# Nanobody variants against a bacterial response regulator receiver protein

Target, a bacterial response regulator receiver protein: MDNSQGKILIVEDELIIAKSLARQLEKFMYEVVGIVSTGEKALAKIESDPPDLVLMDIVIAGEMDGIETAQKIQERFQIPVIYLTAYSDEETLKRVQESGSYGYILKPYKQREVHAAIMMALSRDQTFIHPEETE

Starting nanobody (VHH) binder, numbered sequentially along the chain: QVQLQESGGGLVQAGGSLRLSCAASGSISSINGRGWYRQAPGKQRELVAHSSSSGSTTYADSVKGRFTISRDNAKNTVYLQMNSLKPEDTAVYYCNALVLLTFRFAFAYWGQGTQVTVSS

Predicted starting complex, target first:
Amino acid sequence: MDNSQGKILIVEDELIIAKSLARQLEKFMYEVVGIVSTGEKALAKIESDPPDLVLMDIVIAGEMDGIETAQKIQERFQIPVIYLTAYSDEETLKRVQESGSYGYILKPYKQREVHAAIMMALSRDQTFIHPEETE
Amino acid sequence: QVQLQESGGGLVQAGGSLRLSCAASGSISSINGRGWYRQAPGKQRELVAHSSSSGSTTYADSVKGRFTISRDNAKNTVYLQMNSLKPEDTAVYYCNALVLLTFRFAFAYWGQGTQVTVSS
């Protein structure tokens, strides 16, 4: 049986950022099932190879932005979405919460913050372990 | 950490009113936005109302003019006043809270839900 901590889809149109994130997740024993740059490709990838969680940049290529994409993912597949965003202004936070997502991580992020967020979203007890305490 | 506890659900006749409450335990400075969602049997969960940290509100079209979200920040509680209830408002109602766990990491906590049943 696969001992991976879960299957992750990355939705990010900046390939260098996405590949760096994928390598970091693989060090924490996640399986990255794909890196896609648009919402449309994300939906297609989920249908063919469903992940346990999606990491979603709010600003992505294509017709839909990341928030619209996340809403469709949660409605159609009920897969948790965590945003990766450069912005935490009030309007952005309002849109994030209205989408029913599992939260966000501000860029630039630490590897352990992404790992903690995924663990909380996949865990039923939702206990937060502060990243500085686990280093 | 934040735990959410909903209350105020129940059985009510069409045209009646209910007030839902969602109390959060934990640091109120960590909580940013609060929302109410509902899920009817066999349907997807949908947004009902949202209140931002600044007090800006958003409502689903189906409830505008009938439902009002409000906050009591001293009690770390959000309310949903539901007036002119219709049978189609029958659902399990959930609250959520967006919590700032660090400066860069926010996580959405969900309550367990409270049943609202509107009889015709």

All structures and binding effects come from computer modelling rather than measurement.

## Step 1. Arg104Thr

Predicted binding by the Arg104Thr variant trails that of the parent sequence. In the binder's CDR3, Arg104 pairs backbones with target Leu106, hydrogen-bonds to the target's Pro108 backbone and forms a salt bridge with its Glu113, although its like-charged Lys110 lies close. The threonine variant has no reliable pose. Losing arginine's reach and charge may matter in this sequence context.

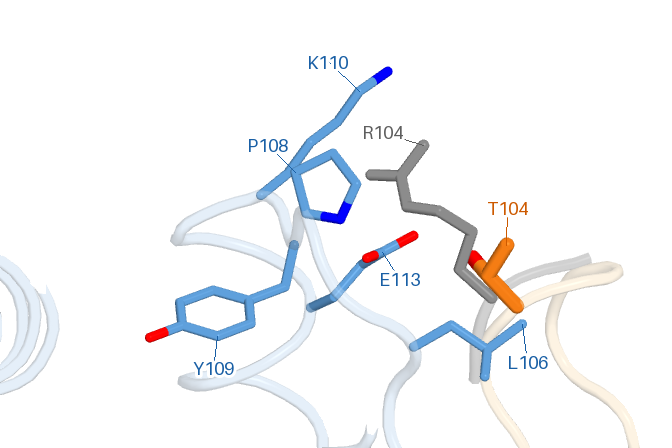
Arg104Thr near target Leu106, Pro108, Lys110 and Glu113, with the old side chain gray, the new one orange and target residues blue. These views use one predicted model apiece and draw its polar contacts as dashes; some don't hold up in repeat predictions, and the text doesn't count them.

## Step 2. Asn96Thr, Thr102Gln and Phe105Trp

In silico, Asn96Thr, Thr102Gln and Phe105Trp together should lower affinity. In the parent's CDR3, Asn96 hydrogen-bonds to target Gln97, Thr102 grazes target Glu113, and Phe105 rests on the target's nonpolar Ile105, Ala117 and Met120. The variant cannot be placed with confidence, so no single swap can be blamed.

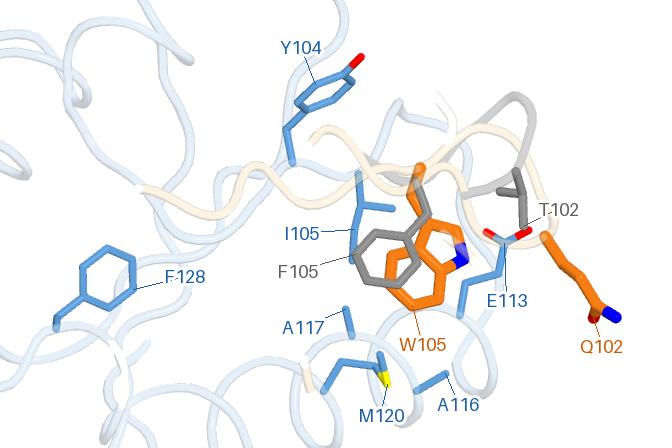
Phe105Trp and Thr102Gln near target Ile105, Glu113, Ala117 and Met120.

## Step 3. Thr102Asn, Phe105Met and Ala106Phe

Thr102Asn, Phe105Met and Ala106Phe on the binder bring predicted binding down relative to the parent sequence. Binder Ala106 lies against target Tyr104 and pairs with its backbone, as neighbouring β-strands do. The variant's pose is uncertain. Phenylalanine might crowd this pairing, while flexible methionine gives up the broad ring at binder position 105.

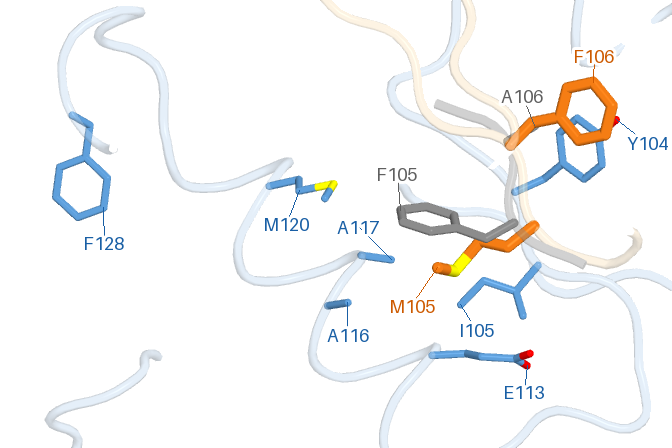
Phe105Met and Ala106Phe near target Tyr104, Ile105, Ala117 and Met120.

## Step 4. Leu101Glu, Ala106Leu and Phe107Met

With Leu101Glu, Ala106Leu and Phe107Met in place, modelled binding is weaker than for the parent sequence. Binder Leu101 contacts target Met120, and binder Phe107 nestles against target Tyr102, Met120 and Ala121. No dependable pose emerges. A charge beside this hydrophobic patch, the missing ring or added bulk at binder position 106 could each contribute.

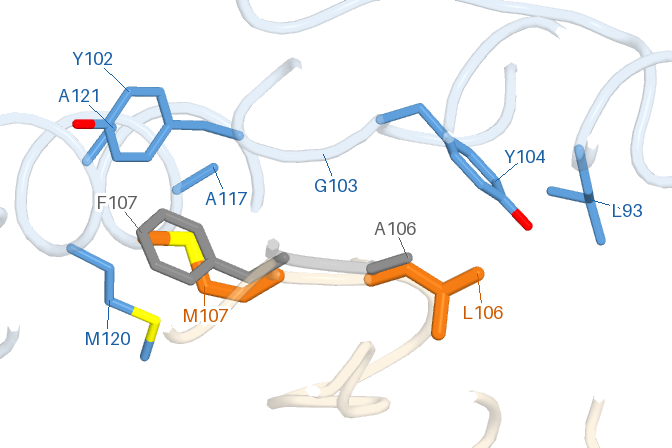
Phe107Met and Ala106Leu near target Tyr102, Tyr104, Met120 and Ala121.

## Step 5. Asn96Val, Leu98Thr and Tyr109Glu

Together, Asn96Val, Leu98Thr and Tyr109Glu push predicted binding downward. The parent's CDR3 meets target Gln97 through Asn96 and Leu98, and target Met120 through Tyr109. Valine has no side-chain hydrogen-bonding group, threonine offers less nonpolar surface, and glutamate is a poor partner for methionine. These explanations are tentative because the variant's position is unresolved.

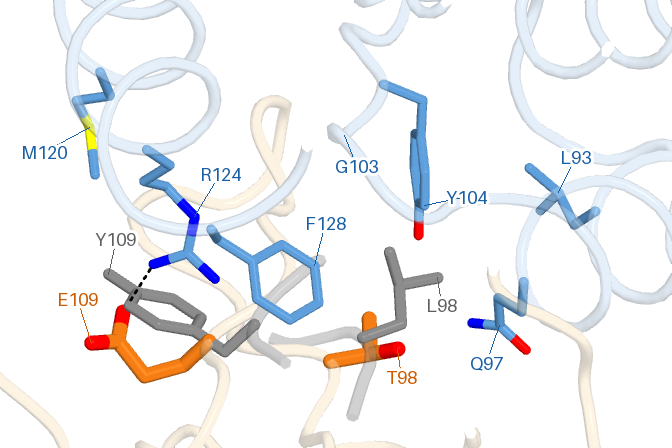
Leu98Thr and Tyr109Glu near target Gln97, Tyr104 and Met120.

## Step 6. Ser52Gln

Predicted binding by the Ser52Gln variant surpasses that of the parent sequence. In CDR2, serine only brushes target Glu90, whereas the longer glutamine lies against target Lys94. The extra reach plausibly helps, even though binder Gly33 and His50 lose hydrogen bonds to target Gln97, and binder Ser54 loses its bond to target Glu90. This variant becomes the parent sequence.

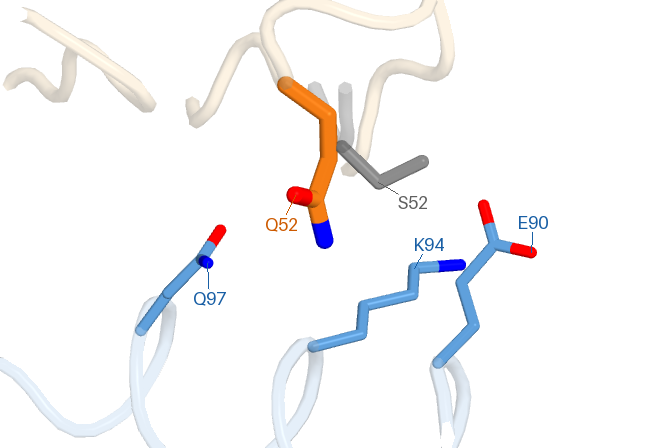
Ser52Gln near target Glu90, Lys94 and Gln97.

## Step 7. Gln52Ser, Leu101Met and Ala106Ser

In silico, Gln52Ser, Leu101Met and Ala106Ser should lower affinity sharply. The reversion removes the side chain that reaches target Lys94, while the CDR3 swaps alter residues lying on target Met120 and Tyr104. No convincing pose remains. Undoing step 6 probably costs something, but the share of each CDR3 swap is unknown.

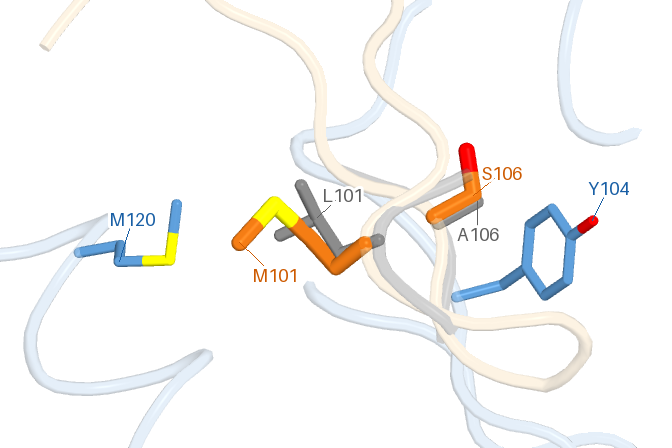
Ala106Ser and Leu101Met near target Tyr104 and Met120.

## Step 8. Gly33Ser

Gly33Ser on the binder leaves predicted binding about level with the parent sequence. This CDR1 glycine has no steady contact, and serine only skims target Gln97. Binder Gln52 gains a hydrogen bond to target Gln97 but leaves target Lys94, while binder His50 and Phe105 lose packing on target Gln97 and Met120, respectively. The changes may offset each other, and the swap is not kept.

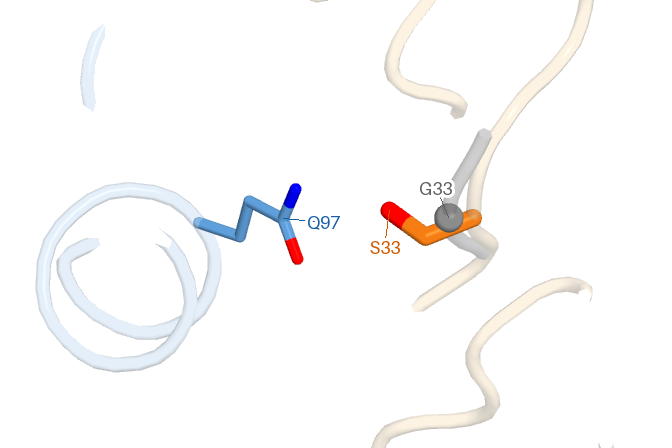
Gly33Ser near target Gln97.

## Step 9. His50Tyr, Phe107Ala and Tyr109Gln

With His50Tyr, Phe107Ala and Tyr109Gln in place, modelled binding is far weaker than for the parent sequence. CDR2 His50 sits against target Gln97 and Glu98, and binder Tyr109 now only grazes target Met120. The variant lacks a trustworthy pose. Alanine cannot cover the patch that binder Phe107 occupies, making it a plausible but unisolated cause.

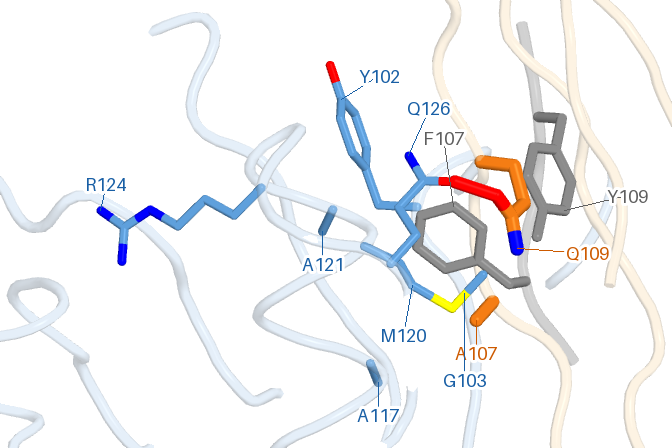
Phe107Ala and Tyr109Gln near target Tyr102, Met120 and Ala121.

## Step 10. Leu98Met, Ala106Leu and Phe107Ile

Together, Leu98Met, Ala106Leu and Phe107Ile push predicted binding steeply downward. The original residues rest on target Gln97, Tyr104 and the patch around Met120, respectively, and the variant cannot be placed reliably. All the replacements are hydrophobic, which suggests that shape matters as well as nonpolar character.

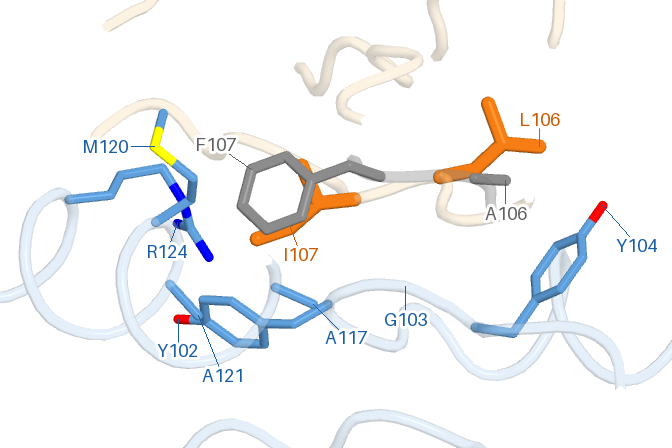
Phe107Ile and Ala106Leu near target Tyr102, Tyr104, Met120 and Ala121.

## Step 11. Thr58Ser, Leu98Asn and Arg104Thr

Predicted binding by the Thr58Ser, Leu98Asn and Arg104Thr variant trails that of the parent sequence. CDR2 Ser58 keeps the hydrogen bond to target Glu98 but loses threonine's packing, and binder Asn98 still contacts target Gln97. Binder Thr104 preserves the pairing with target Leu106, trades the Glu113 salt bridge for a hydrogen bond and no longer bonds to Pro108. New contacts from binder Asn32 to target Gln97 and binder Leu47 to target Glu98 apparently do not compensate.

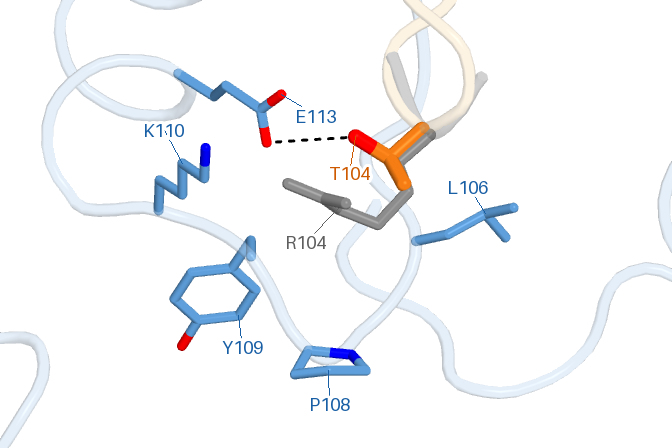
Arg104Thr near target Leu106, Pro108, Lys110 and Glu113.

## Step 12. Asn32Asp, Thr102Ser and Tyr109Phe

In silico, Asn32Asp, Thr102Ser and Tyr109Phe should lower affinity. Binder positions 32 and 102 stay at the fringes of target Gln97 and Glu113. Binder Phe109 settles onto target Met120, and binder Leu47 onto target Glu98. However, binder His50, Gln52 and Phe105 lose packing on target Glu98, Lys94 and Met120, respectively, which may outweigh those gains.

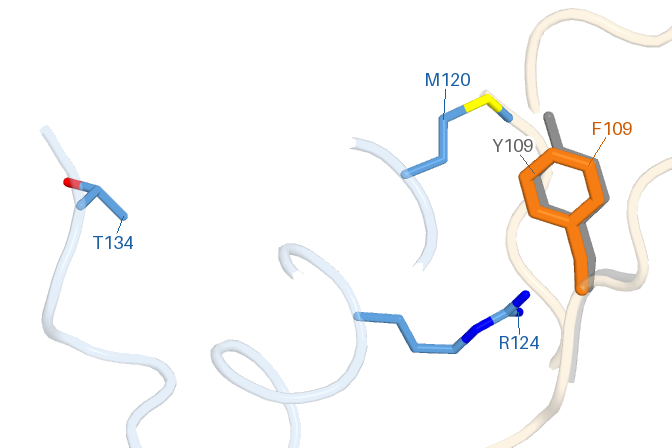
Tyr109Phe near target Met120 and Arg124.

## Step 13. Thr58Asp, Phe103Trp and Phe107Tyr

Thr58Asp, Phe103Trp and Phe107Tyr on the binder bring predicted binding far below that of the parent sequence. Binder Thr58 hydrogen-bonds to target Glu98, which aspartate would likely repel. Binder Phe103 has only marginal contact with target Leu106, while tyrosine adds a hydroxyl at the largely nonpolar site of binder Phe107. Without a credible pose, these effects cannot be separated.

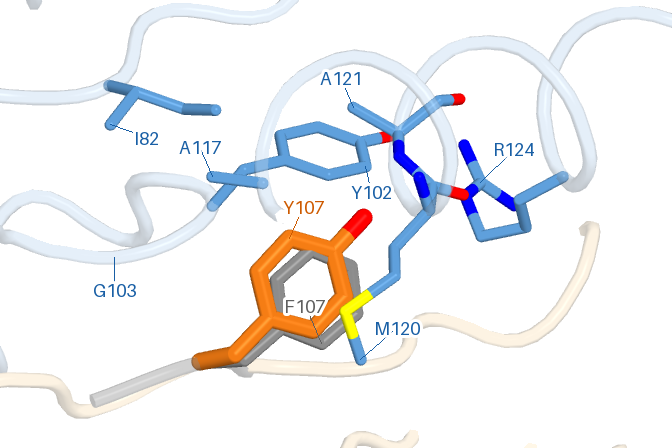
Phe107Tyr near target Tyr102, Met120 and Ala121.

## Step 14. Leu100Gln, Arg104Thr and Phe105Trp

With Leu100Gln, Arg104Thr and Phe105Trp in place, modelled binding is far stronger than for the parent sequence. Binder Gln100 hydrogen-bonds to target Tyr104, which leucine only brushed. The larger ring of binder Trp105 keeps phenylalanine's contacts and extends to target Glu113 and Ala116. Binder Thr104 retains the backbone pairing, avoids placing a positive charge near target Lys110 and hydrogen-bonds to target Glu113, as binder Thr102 now does. Binder Trp110 gains a bond to the target's Ser101 backbone, while binder Leu101 leaves target Met120.

Arg104Thr and Phe105Trp both appeared in variants with weaker predicted binding, so their effects may depend on context, and no swap can be credited alone. All three are carried forward.

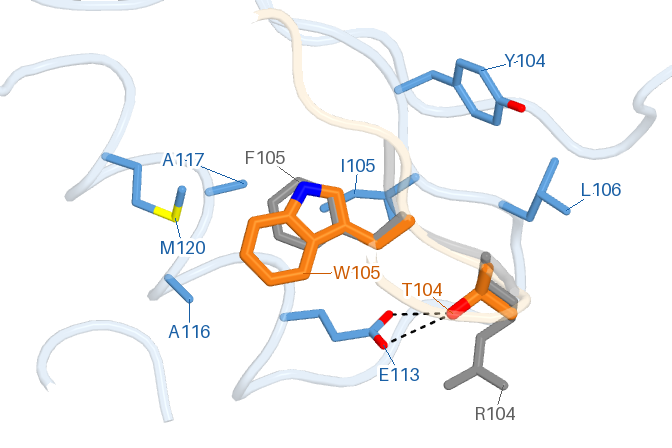
Phe105Trp and Arg104Thr near target Ile105, Leu106, Glu113, Ala116, Ala117 and Met120.

## Step 15. Asn32Lys

Asn32Lys leaves predicted binding essentially where it was. Asparagine and lysine alike make only glancing contact with target Gln97 and Tyr104, so this CDR1 position appears peripheral. The swap is not kept.

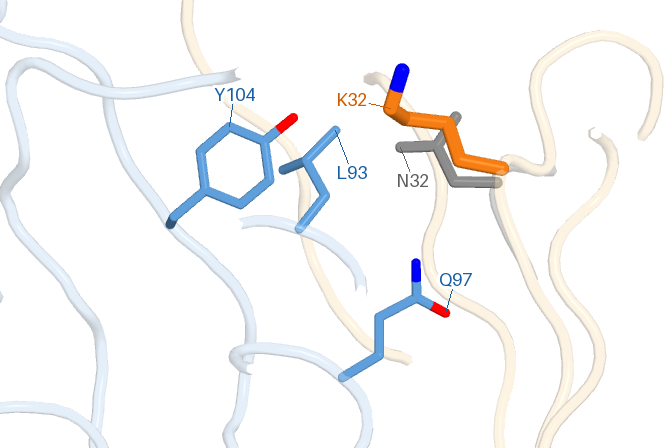
Asn32Lys near target Gln97 and Tyr104.

## The resulting design and what the target favors

The best design carries Ser52Gln, Leu100Gln, Arg104Thr and Phe105Trp. It is predicted to bind far better than the start, with moderate confidence in the modelled interface.

Final sequence: QVQLQESGGGLVQAGGSLRLSCAASGSISSINGRGWYRQAPGKQRELVAHSQSSGSTTYADSVKGRFTISRDNAKNTVYLQMNSLKPEDTAVYYCNALVQLTFTWAFAYWGQGTQVTVSS

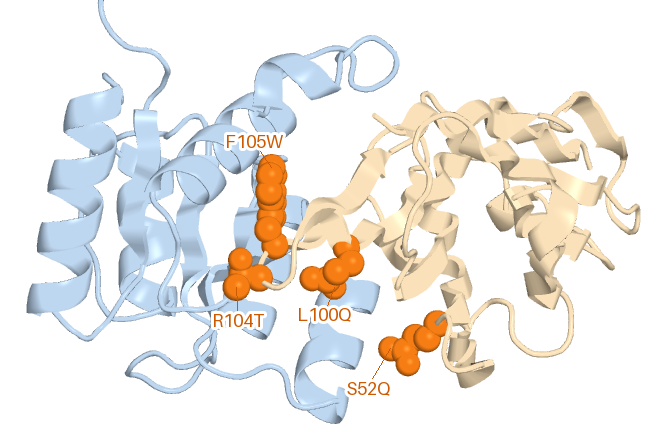
The whole final complex, with the target pale blue, the binder pale orange and side chains that differ from the start as orange spheres.

The predictions favor a CDR3 whose residues 104, 106 and 108 pair backbones with target Leu106, Tyr104 and Tyr102. They favor a small alanine at binder position 106, flanked by Trp105 and Phe107 covering the target's nonpolar Ile105, Ala117, Met120 and Ala121. Neutral polar side chains suit the edges, with binder Gln100 at target Tyr104 and binder Thr102 and Thr104 at target Glu113, although Thr104 is favored only alongside Gln100 and Trp105.

Outside CDR3, the models favor binder Gln52 reaching target Lys94, and binder His50 and Thr58 against the target helix bearing Gln97 and Glu98. Framework Tyr37, Gln44, Arg45 and Trp110 add hydrogen bonds to the target backbone.

The predictions argue against replacing binder Ala106 or Phe107, placing acidic residues beside target Glu98 or Met120, and introducing Arg104Thr alone into the starting sequence. Apart from the last, these cautions are inferred from combined swaps.